The target is a cyclic diguanosine monophosphate-binding protein from Anaerobiospirillum, or possibly one domain of it: MERRKYSRISLDLPGVLESEVQRKNYIVHVRDVSLKGAFVELANFEEDPHIFSGQRYTLVIQLQATTKIVMKMTCRHVSGKSLGLECNHVDPESISHLKRLVEMNIGRSDVLNRELNVLIKAQS

The starting binder is a nanobody of 116 residues: QLQLVESGGGLVQAGGSLRLSCTASGSTSIMGWFRQGPGKEREFVAVIIVRTGTTYYVDSVKGRFTISRDNAKNTLYLQMNSLKSEDTAVYYCAARAPRRGLDEYWGKGTRVTVSS

Predicted structure:
């Protein structure tokens, strides 16, 4: 069975990037997201000592009042006000919400299910 | 392009001390030290905000390491005391320049080996 690259969907959703070390939150625009990672831009640029490659964050994307996507991330690249984030962990509830988000944006649930199954196995 | 040159690494016995230096070729807004141990990912050690002098440290080095800066020489220091074998790593100087967003500038690193 061939391993597939994870689908990335282009978005413009607000999100919050939480620093695990300094307990500081950053408002971001989520430009794309997949089960492997995310590309985000700071909504309000601030020079901050804790935004460097290698730092760990929790990305929270609030979809509805009781529905959110929570992803544990490592920052792999920064440029300008943008961060490239690699996903280290995402819980099953957030996987379900991400699946629905991608389905609403690409209309191809069969493709998404195959890609999510690959990622779930890799995380196990 | 902002350039960073580290120096001061070497071999030291556990319990010993070492001072690392990093000279920047231009203006910086934030400077810091990161390290990468054998088989590990690069991790944060310490950072200083140039304008205010405010410092932050990873918990494992608090009380043992001191970050400081000489503004006149544009030089960052890391005084490392009470060194442990777990401090063995390549230490990288990192910086951000004023008005360049989050763009990172990194030195090539200086090796610190702590022997028991």
């Amino acid at each position: 069975m061939e391993r597939r690259k994870y689908s990335r969907i282009s978005l413009d959703l607000p999100g919050v990037l939480e620093s695990e070390v300094q307990r500081k939150n950053y408002i971001v625009h989520v430009r794309d997201v997949s089960l492997k990672g995310a590309f985000v831009e700071l909504a309000n640029f601030e020079e901050d000592p804790h935004i460097f490659s290698g730092q760990r964050y929790t990305l929270v994307i609030q979809l509805q009042a009781t529905t959110k996507i929570v992803m544990k991330m490592t920052c792999r690249h920064v440029s300008g006000k943008s961060l490239g984030l690699e996903c280290n962990h995402v819980d099953p509830e957030s996987i379900s919400h991400l699946k629905r988000l991608v389905e609403m944006n690409i209309g191809r649930s069969d493709v998404l299910n195959r890609e999510l199954n690959v990622l779930i196995k890799a995380q196990s | 392009q902002l350039q960073l040159v580290e120096s001061g690494g070497g071999l030291v016995q556990a319990g010993g001390s070492l001072r690392l230096s990093c000279t920047a070729s231009g203006s910086t807004s934030i400077m810091g030290w990161f390290r990468q141990g054998p088989g590990k990912e690069r991790e944060f050690v310490a950072v200083i905000i140039v304008r205010t002098g405010t410092t932050y440290y990873v918990d494992s080095v608090k009380g043992r390491f001191t970050i400081s800066r000489d503004n006149a020489k544009n030089t960052l220091y890391l005084q490392m005391n009470s060194l442990k074998s777990e401090d063995t790593a390549v230490y990288y100087c990192a910086a951000r320049a004023p008005r360049r967003g989050l763009d990172e500038y990194w030195g090539k690193g200086t090796r610190v080996t702590v022997s028991s």

Residues are numbered sequentially along each chain, without an antibody numbering scheme. Every structure and binding outcome here is computed, and none is measured.

The site combines a target loop running from F45 to S53 with nearby strands and the turn at G80 and K81. Binder L102, in the third complementarity-determining region (CDR3), sits among the hydrophobic target residues L42, F45, I51, V78 and L83. Binder I30, F34, A94, R96 and E104 gather around the aromatic ring of target F52. Farther out, binder Y56 rests against target Q22 and H50, and binder E41 forms a salt bridge with target R76.

Each step mutates the best design so far and is judged against it.

## Step 1: position 102

Carrying L to F at position 102, the binder is predicted to bind about as well as the starting design. Leucine contacts target L42, F45, I51, V78, G80, K81 and L83, and its backbone hydrogen bonds to that of G80. Phenylalanine still touches L42, F45, I51 and G80 but gives up the rest, including the hydrogen bond.

The larger hydrophobic ring may compensate for those losses. With nothing gained, L102 stays.

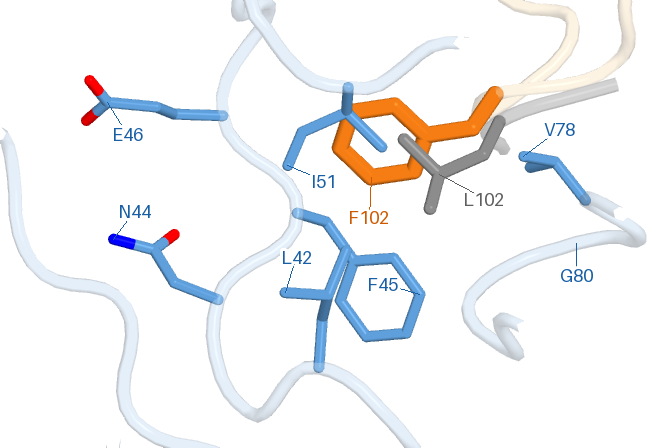
L to F at binder position 102, with the old side chain in gray, the new one in orange and target residues, including L42, F45, I51 and V78, in blue. Here and below, any dashes link polar atoms that lie close in one sampled model; some don't hold up in repeat predictions, and the text doesn't count them.

## Step 2: positions 29 and 96

The short version for S to K at position 29 with R to L at position 96: likely worse binding. Binder S29 has no stable contact, while R96 lies against target I51 and F52 and hydrogen bonds to the I51 backbone. The variant cannot be placed reliably on the target.

A leucine side chain cannot donate a hydrogen bond, which may explain the decline, although either mutation could be responsible. Neither is kept.

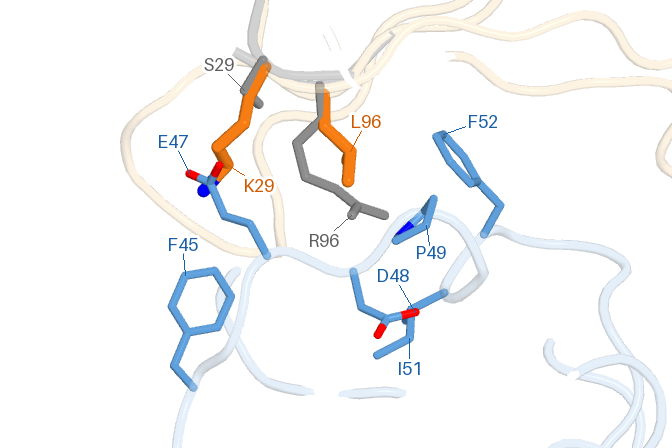
R to L at position 96 and S to K at position 29, overlaid on the earlier pose near target E47, I51 and F52.

## Step 3: positions 98 and 104

P to F at position 98, together with E to F at position 104, likely disfavors complex formation. Binder P98 makes no lasting contact. E104 touches target F52, S53 and V78 and hydrogen bonds to both the backbone and side chain of S53.

No dependable arrangement emerges for the variant. Phenylalanine cannot reproduce those polar bonds, but replacing proline may also reshape the loop, so the cause remains open. Both mutations are dropped.

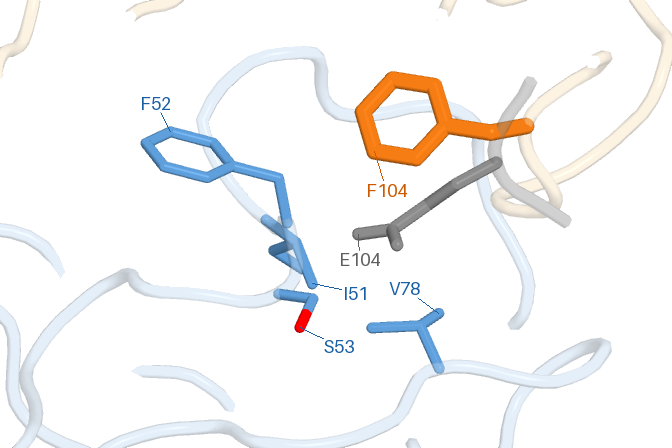
E to F at position 104, beside target I51, F52, S53 and V78.

## Step 4: position 49

In the variant with I to F at position 49, recognition of the target is predicted to be poorer. Binder I49 has no consistent target contact in the starting design, and the variant's placement is uncertain, so the contacts do not explain the result. A bulky ring might disturb neighboring binder side chains. I49 stays.

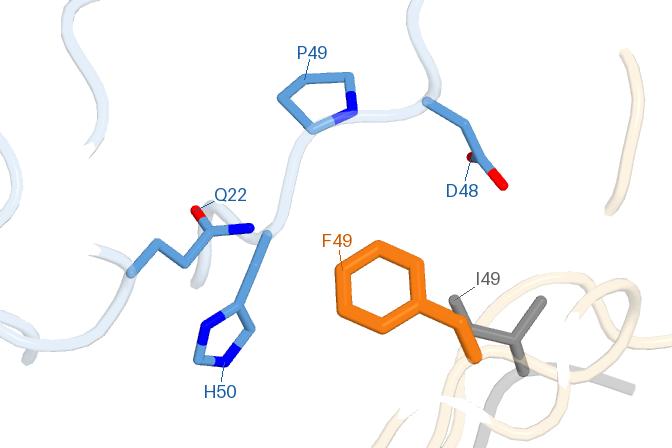
I to F at position 49, near target Q22, D48, P49 and H50.

## Step 5: positions 30 and 104

Carrying I to Y at position 30 and E to L at position 104, the binder is expected to bind worse than the best design so far. Both original residues touch target F52, and the variant has no well-defined binding mode.

Tyrosine may crowd the target's ring, while leucine offers hydrophobic surface but no oxygen to bond with target S53. These effects cannot be separated, and the pair is discarded.

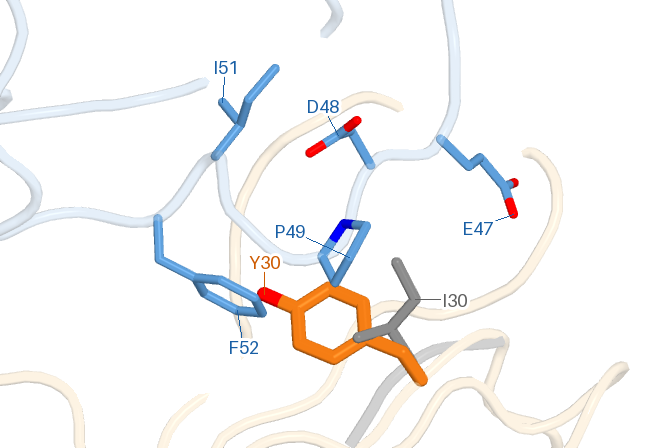
I to Y at position 30, overlaid on the earlier pose near target E47, D48, P49 and F52.

## Step 6: position 29

The short version for S to Y at position 29: likely worse binding. The serine has no regular partner on the target, and the tyrosine variant yields no trustworthy complex, leaving the reason unclear. Adding a large side chain near an interface does not by itself create a useful contact. S29 is retained.

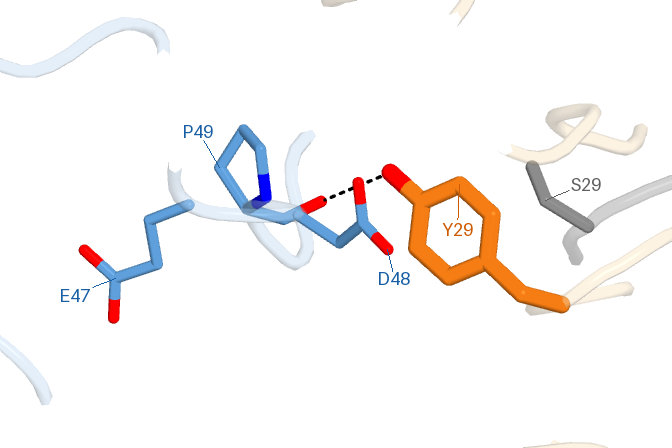
S to Y at position 29, near target E47, D48 and P49.

## Step 7: position 104

E to R at position 104 likely disfavors complex formation. Glutamate fits against target F52 and V78 while hydrogen bonding to S53, whereas the arginine variant finds no convincing fit.

Because this mutation comes alone, the decline can be assigned to position 104. Arginine is longer, reverses the charge and replaces hydrogen bond acceptors with donors, so it probably cannot serve target S53 in the same way. E104 stays.

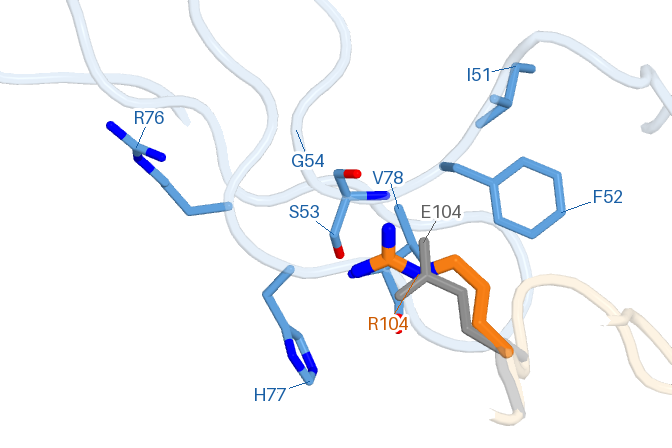
E to R at position 104, overlaid on the earlier pose near target F52, S53, R76 and V78.

## Step 8: position 102

With L to I at position 102, recognition of the target is predicted to be poorer. Leucine reaches into the patch formed by target L42, F45, I51, V78 and L83, but with isoleucine the binder's position becomes uncertain.

Isoleucine branches right next to the backbone, while leucine and the tolerated phenylalanine branch one carbon farther out. This suggests that shape matters here as well as hydrophobicity. The mutation is dropped.

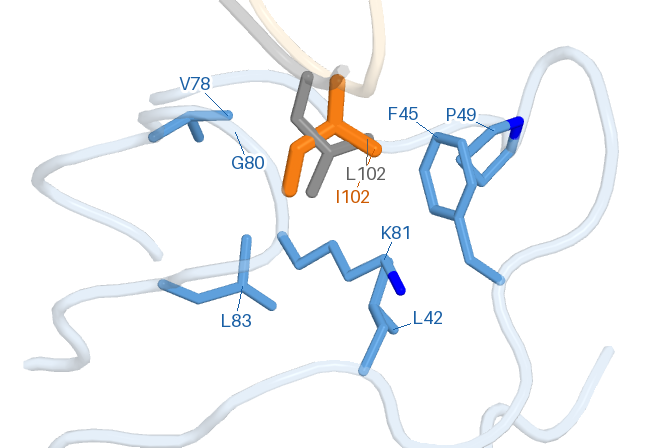
L to I at position 102, among target L42, F45, V78, G80 and L83.

## Step 9: position 103

Carrying D to E at position 103, the binder is predicted to bind worse than the best design so far. Aspartate hydrogen bonds to the backbone of target G80, and the glutamate variant gives no reliable contacts to compare.

The charge is unchanged, so the extra methylene group may put the carboxylate out of position for that bond. The starting design remains the best design so far.

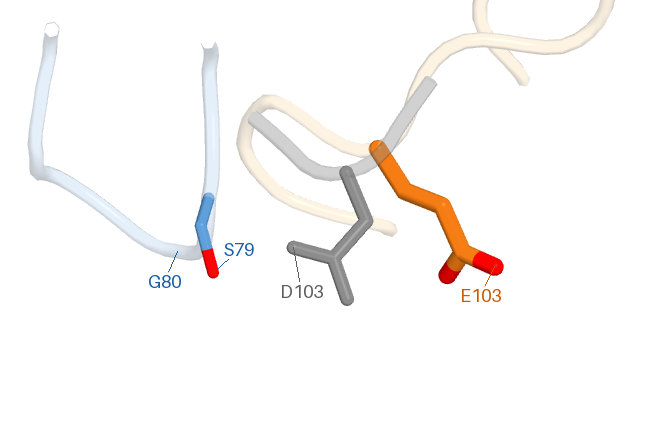
D to E at position 103, beside target S79 and G80.

## Step 10: positions 96 and 101

The short version for R to K at position 96 with G to S at position 101: likely much better binding. Lysine preserves the hydrogen bond to the target I51 backbone and the contact with F52, though it no longer packs against I51. Binder residue 101 only grazes target F45 and G80, before and after.

These small differences do not account for so large a gain. Lysine may fit more easily, or serine may restrain a flexible loop, but this step cannot apportion the credit. Both mutations are carried forward.

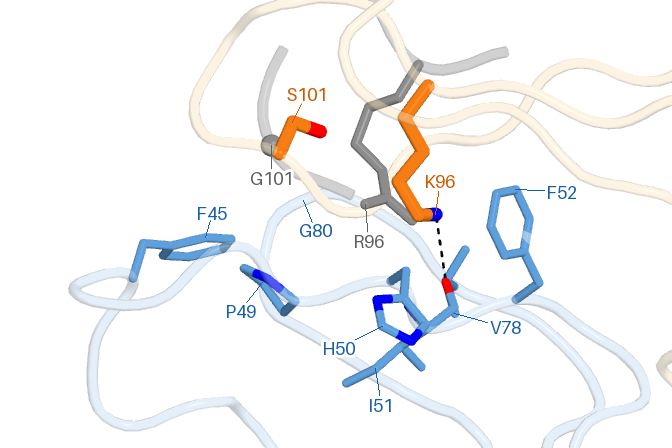
R to K at position 96 and G to S at position 101, near target F45, I51, F52 and G80.

## Step 11: position 102

L to S at position 102 likely disfavors complex formation strongly. In the best design so far, leucine holds its original contacts and also touches target P49. With serine, no clear bound arrangement is found.

A small polar side chain probably leaves the hydrophobic patch unfilled. Together with the phenylalanine and isoleucine results, this points to a need for nonpolar bulk of a suitable shape. L102 is kept.

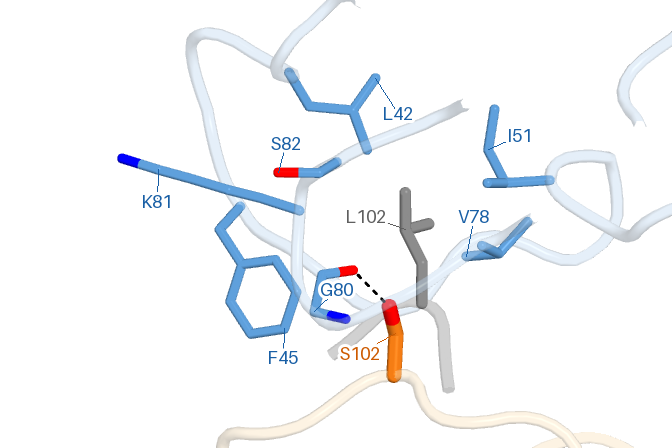
L to S at position 102, among target L42, F45, I51, V78 and G80.

## Step 12: position 98

In the variant with P to S at position 98, recognition of the target is predicted to be far better. Neither residue makes a stable target contact, and the changes appear elsewhere. Binder R51 gains a salt bridge with target E47, binder R99 settles against that same glutamate, and binder Y56 reaches target P49. Binder F44 loses its contact with target V21.

Proline restricts the backbone, so replacing it may let CDR3 and its neighbors adjust to the target loop. S98 joins K96 and S101 in the best design so far.

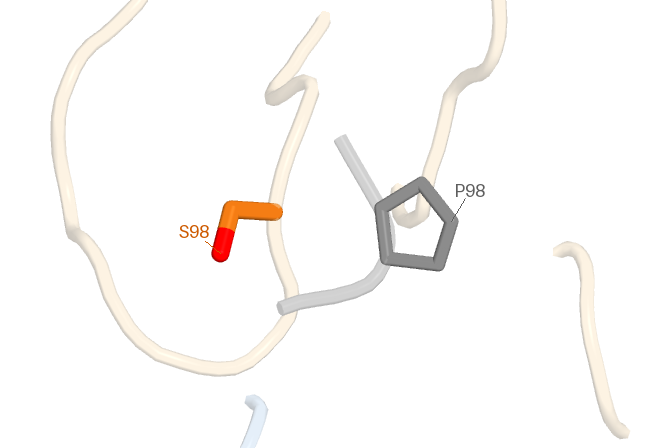
P to S at position 98, with no target residue close enough to be drawn.

## Step 13: positions 29 and 96

Carrying S to H at position 29 and K to W at position 96, the binder is expected to bind far worse than the best design so far. Binder S29 only brushes target E47, while K96 bonds to the target I51 backbone and touches F52. The variant cannot be positioned with confidence.

A rigid tryptophan seems a poor substitute for a slender, flexible donor, though histidine may contribute too. Neither is kept.

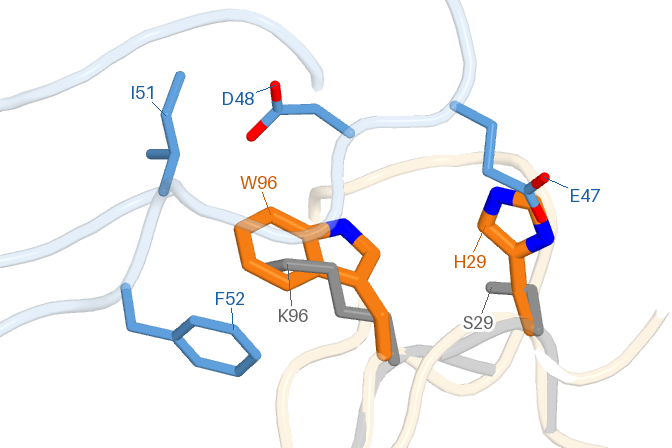
K to W at position 96 and S to H at position 29, overlaid on the earlier pose near target E47, D48, I51 and F52.

## Step 14: positions 99 and 101

R to T at position 99, with S to G at position 101, likely disfavors complex formation by a wide margin. Arginine lies against target E47 and forms a salt bridge with it, while the short, neutral threonine has no stable contact. Residue 101 still only skims target F45 and G80. Among other shifts, binder I30 leaves target E47, and binder V47 and I49 leave target P49.

The lost charge pair is a plausible cause, but restoring glycine may also loosen the loop. R99 and S101 stay.

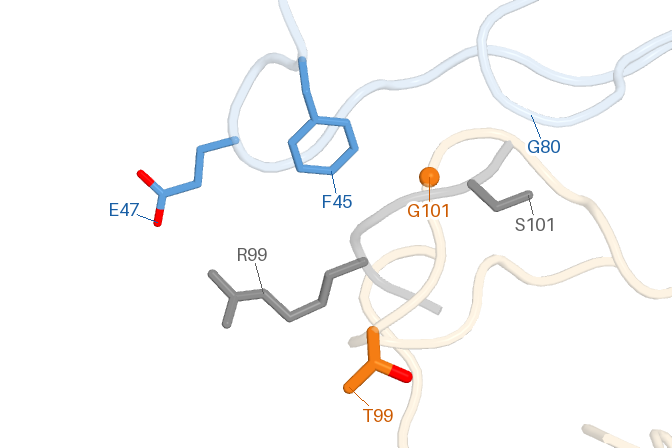
R to T at position 99 and S to G at position 101, near target F45, E47 and G80.

## Step 15: position 96

The short version for K to R at position 96: likely much worse binding. Arginine keeps the hydrogen bond to the target I51 backbone and adds one to the P49 backbone, but its packing moves from F52 to P49. Binder I30 loses target E47 and P49, and binder V47 also loses P49. New contacts, from binder E41 to target R76 and binder R99 to target D48, do not compensate.

This reversal isolates one mutation from step 10 and shows that lysine matters in the current design. Arginine's broader tip may displace neighboring contacts despite the extra hydrogen bond. K96 is retained.

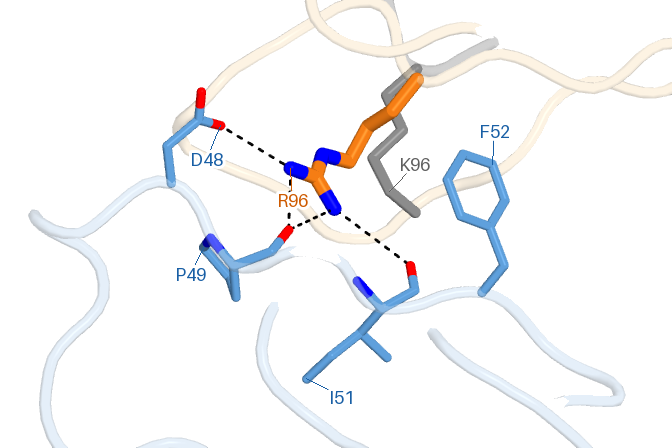
K to R at position 96, beside target D48, P49, I51 and F52.

## Step 16: positions 49 and 103

With I to T at position 49 and D to E at position 103, recognition of the target is predicted to be poorer. Binder residue 49 shifts from target P49 to D48, and residue 103 trades its hydrogen bond to the target G80 backbone for one to S79. Binder I30 and V47 also move off target P49 and onto H50.

The result agrees with step 9, where glutamate alone is unfavorable, but reduced hydrophobic cover of P49 may also count. Both mutations are dropped.

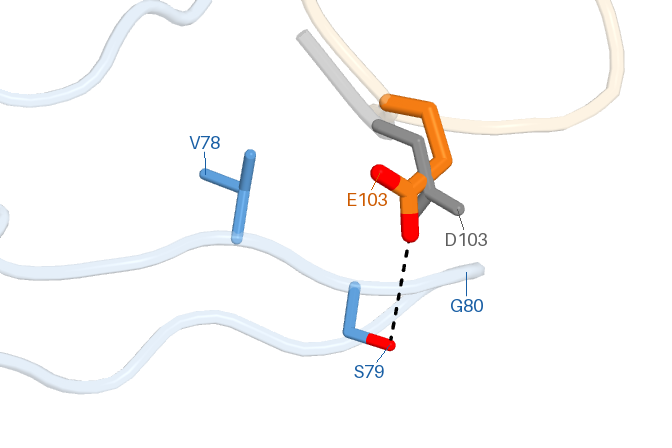
D to E at position 103, beside target V78, S79 and G80.

## Step 17: positions 94 and 104

Carrying A to Y at position 94 and E to N at position 104, the binder is predicted to bind far worse than the best design so far. Both original residues touch target F52, and E104 also bonds to target S53. The variant has no credible placement.

Tyrosine may not fit in alanine's space, and the shorter, neutral asparagine may fail to reach S53. Either could explain the loss, and neither is kept.

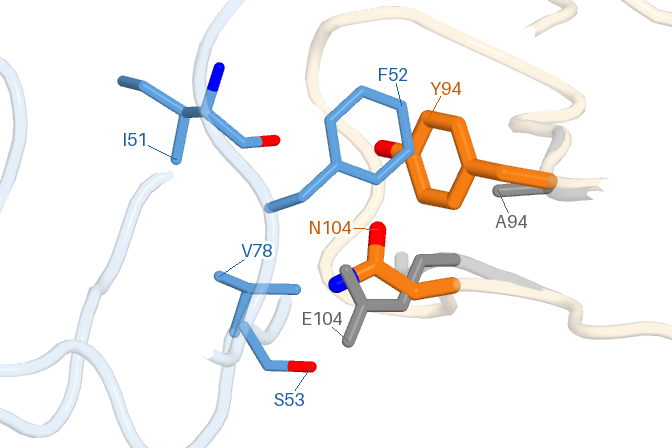
E to N at position 104 and A to Y at position 94, overlaid on the earlier pose near target I51, F52, S53 and V78.

## The resulting design

The best design overall comes from step 12 and carries R to K at position 96, P to S at position 98 and G to S at position 101. Its interface is modelled with confidence, and it is predicted to bind far better than the starting design.

Its sequence is: QLQLVESGGGLVQAGGSLRLSCTASGSTSIMGWFRQGPGKEREFVAVIIVRTGTTYYVDSVKGRFTISRDNAKNTLYLQMNSLKSEDTAVYYCAAKASRRSLDEYWGKGTRVTVSS

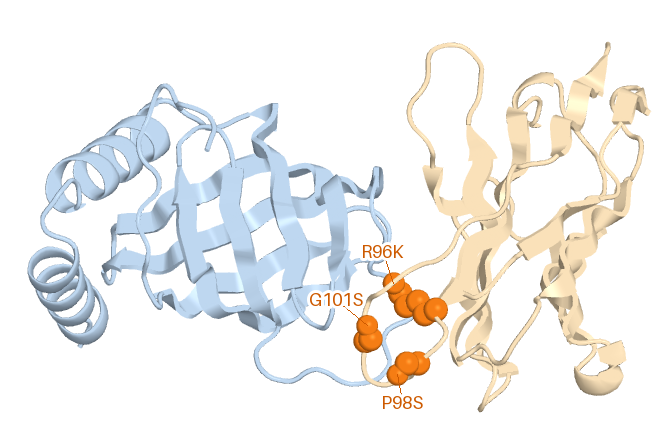
The whole final complex, with the target in pale blue, the binder in pale orange and the side chains that differ from the start as orange spheres.

## What this target wants

The predictions favor a hydrophobic anchor at binder position 102, set among target L42, F45, I51, V78 and L83. Leucine serves, and phenylalanine does about as well in the starting design. Around it they favor precisely placed polar groups: lysine at 96 for the target I51 backbone, aspartate at 103 for the G80 backbone and glutamate at 104 for S53.

In the favored model, binder F34, A94, K96, E104 and W106 enclose target F52, while binder I30, V47, I49 and Y56 cover target P49 with nonpolar surface. The positive charges of binder R51 and R99 pair with target E47. Serine is preferred to proline at 98, apparently through an indirect effect on the loop. Serine at 101 is part of the best design, though its own contribution is untested.

The predictions argue against isoleucine or serine at 102, a longer acid at 103, a reversed charge at 104, a return to arginine at 96, tyrosine at 29 and phenylalanine at 49. Aromatic bulk at 30, 94, 96 or 98 and the loss of R99 also look unfavorable, although that evidence comes only from paired mutations.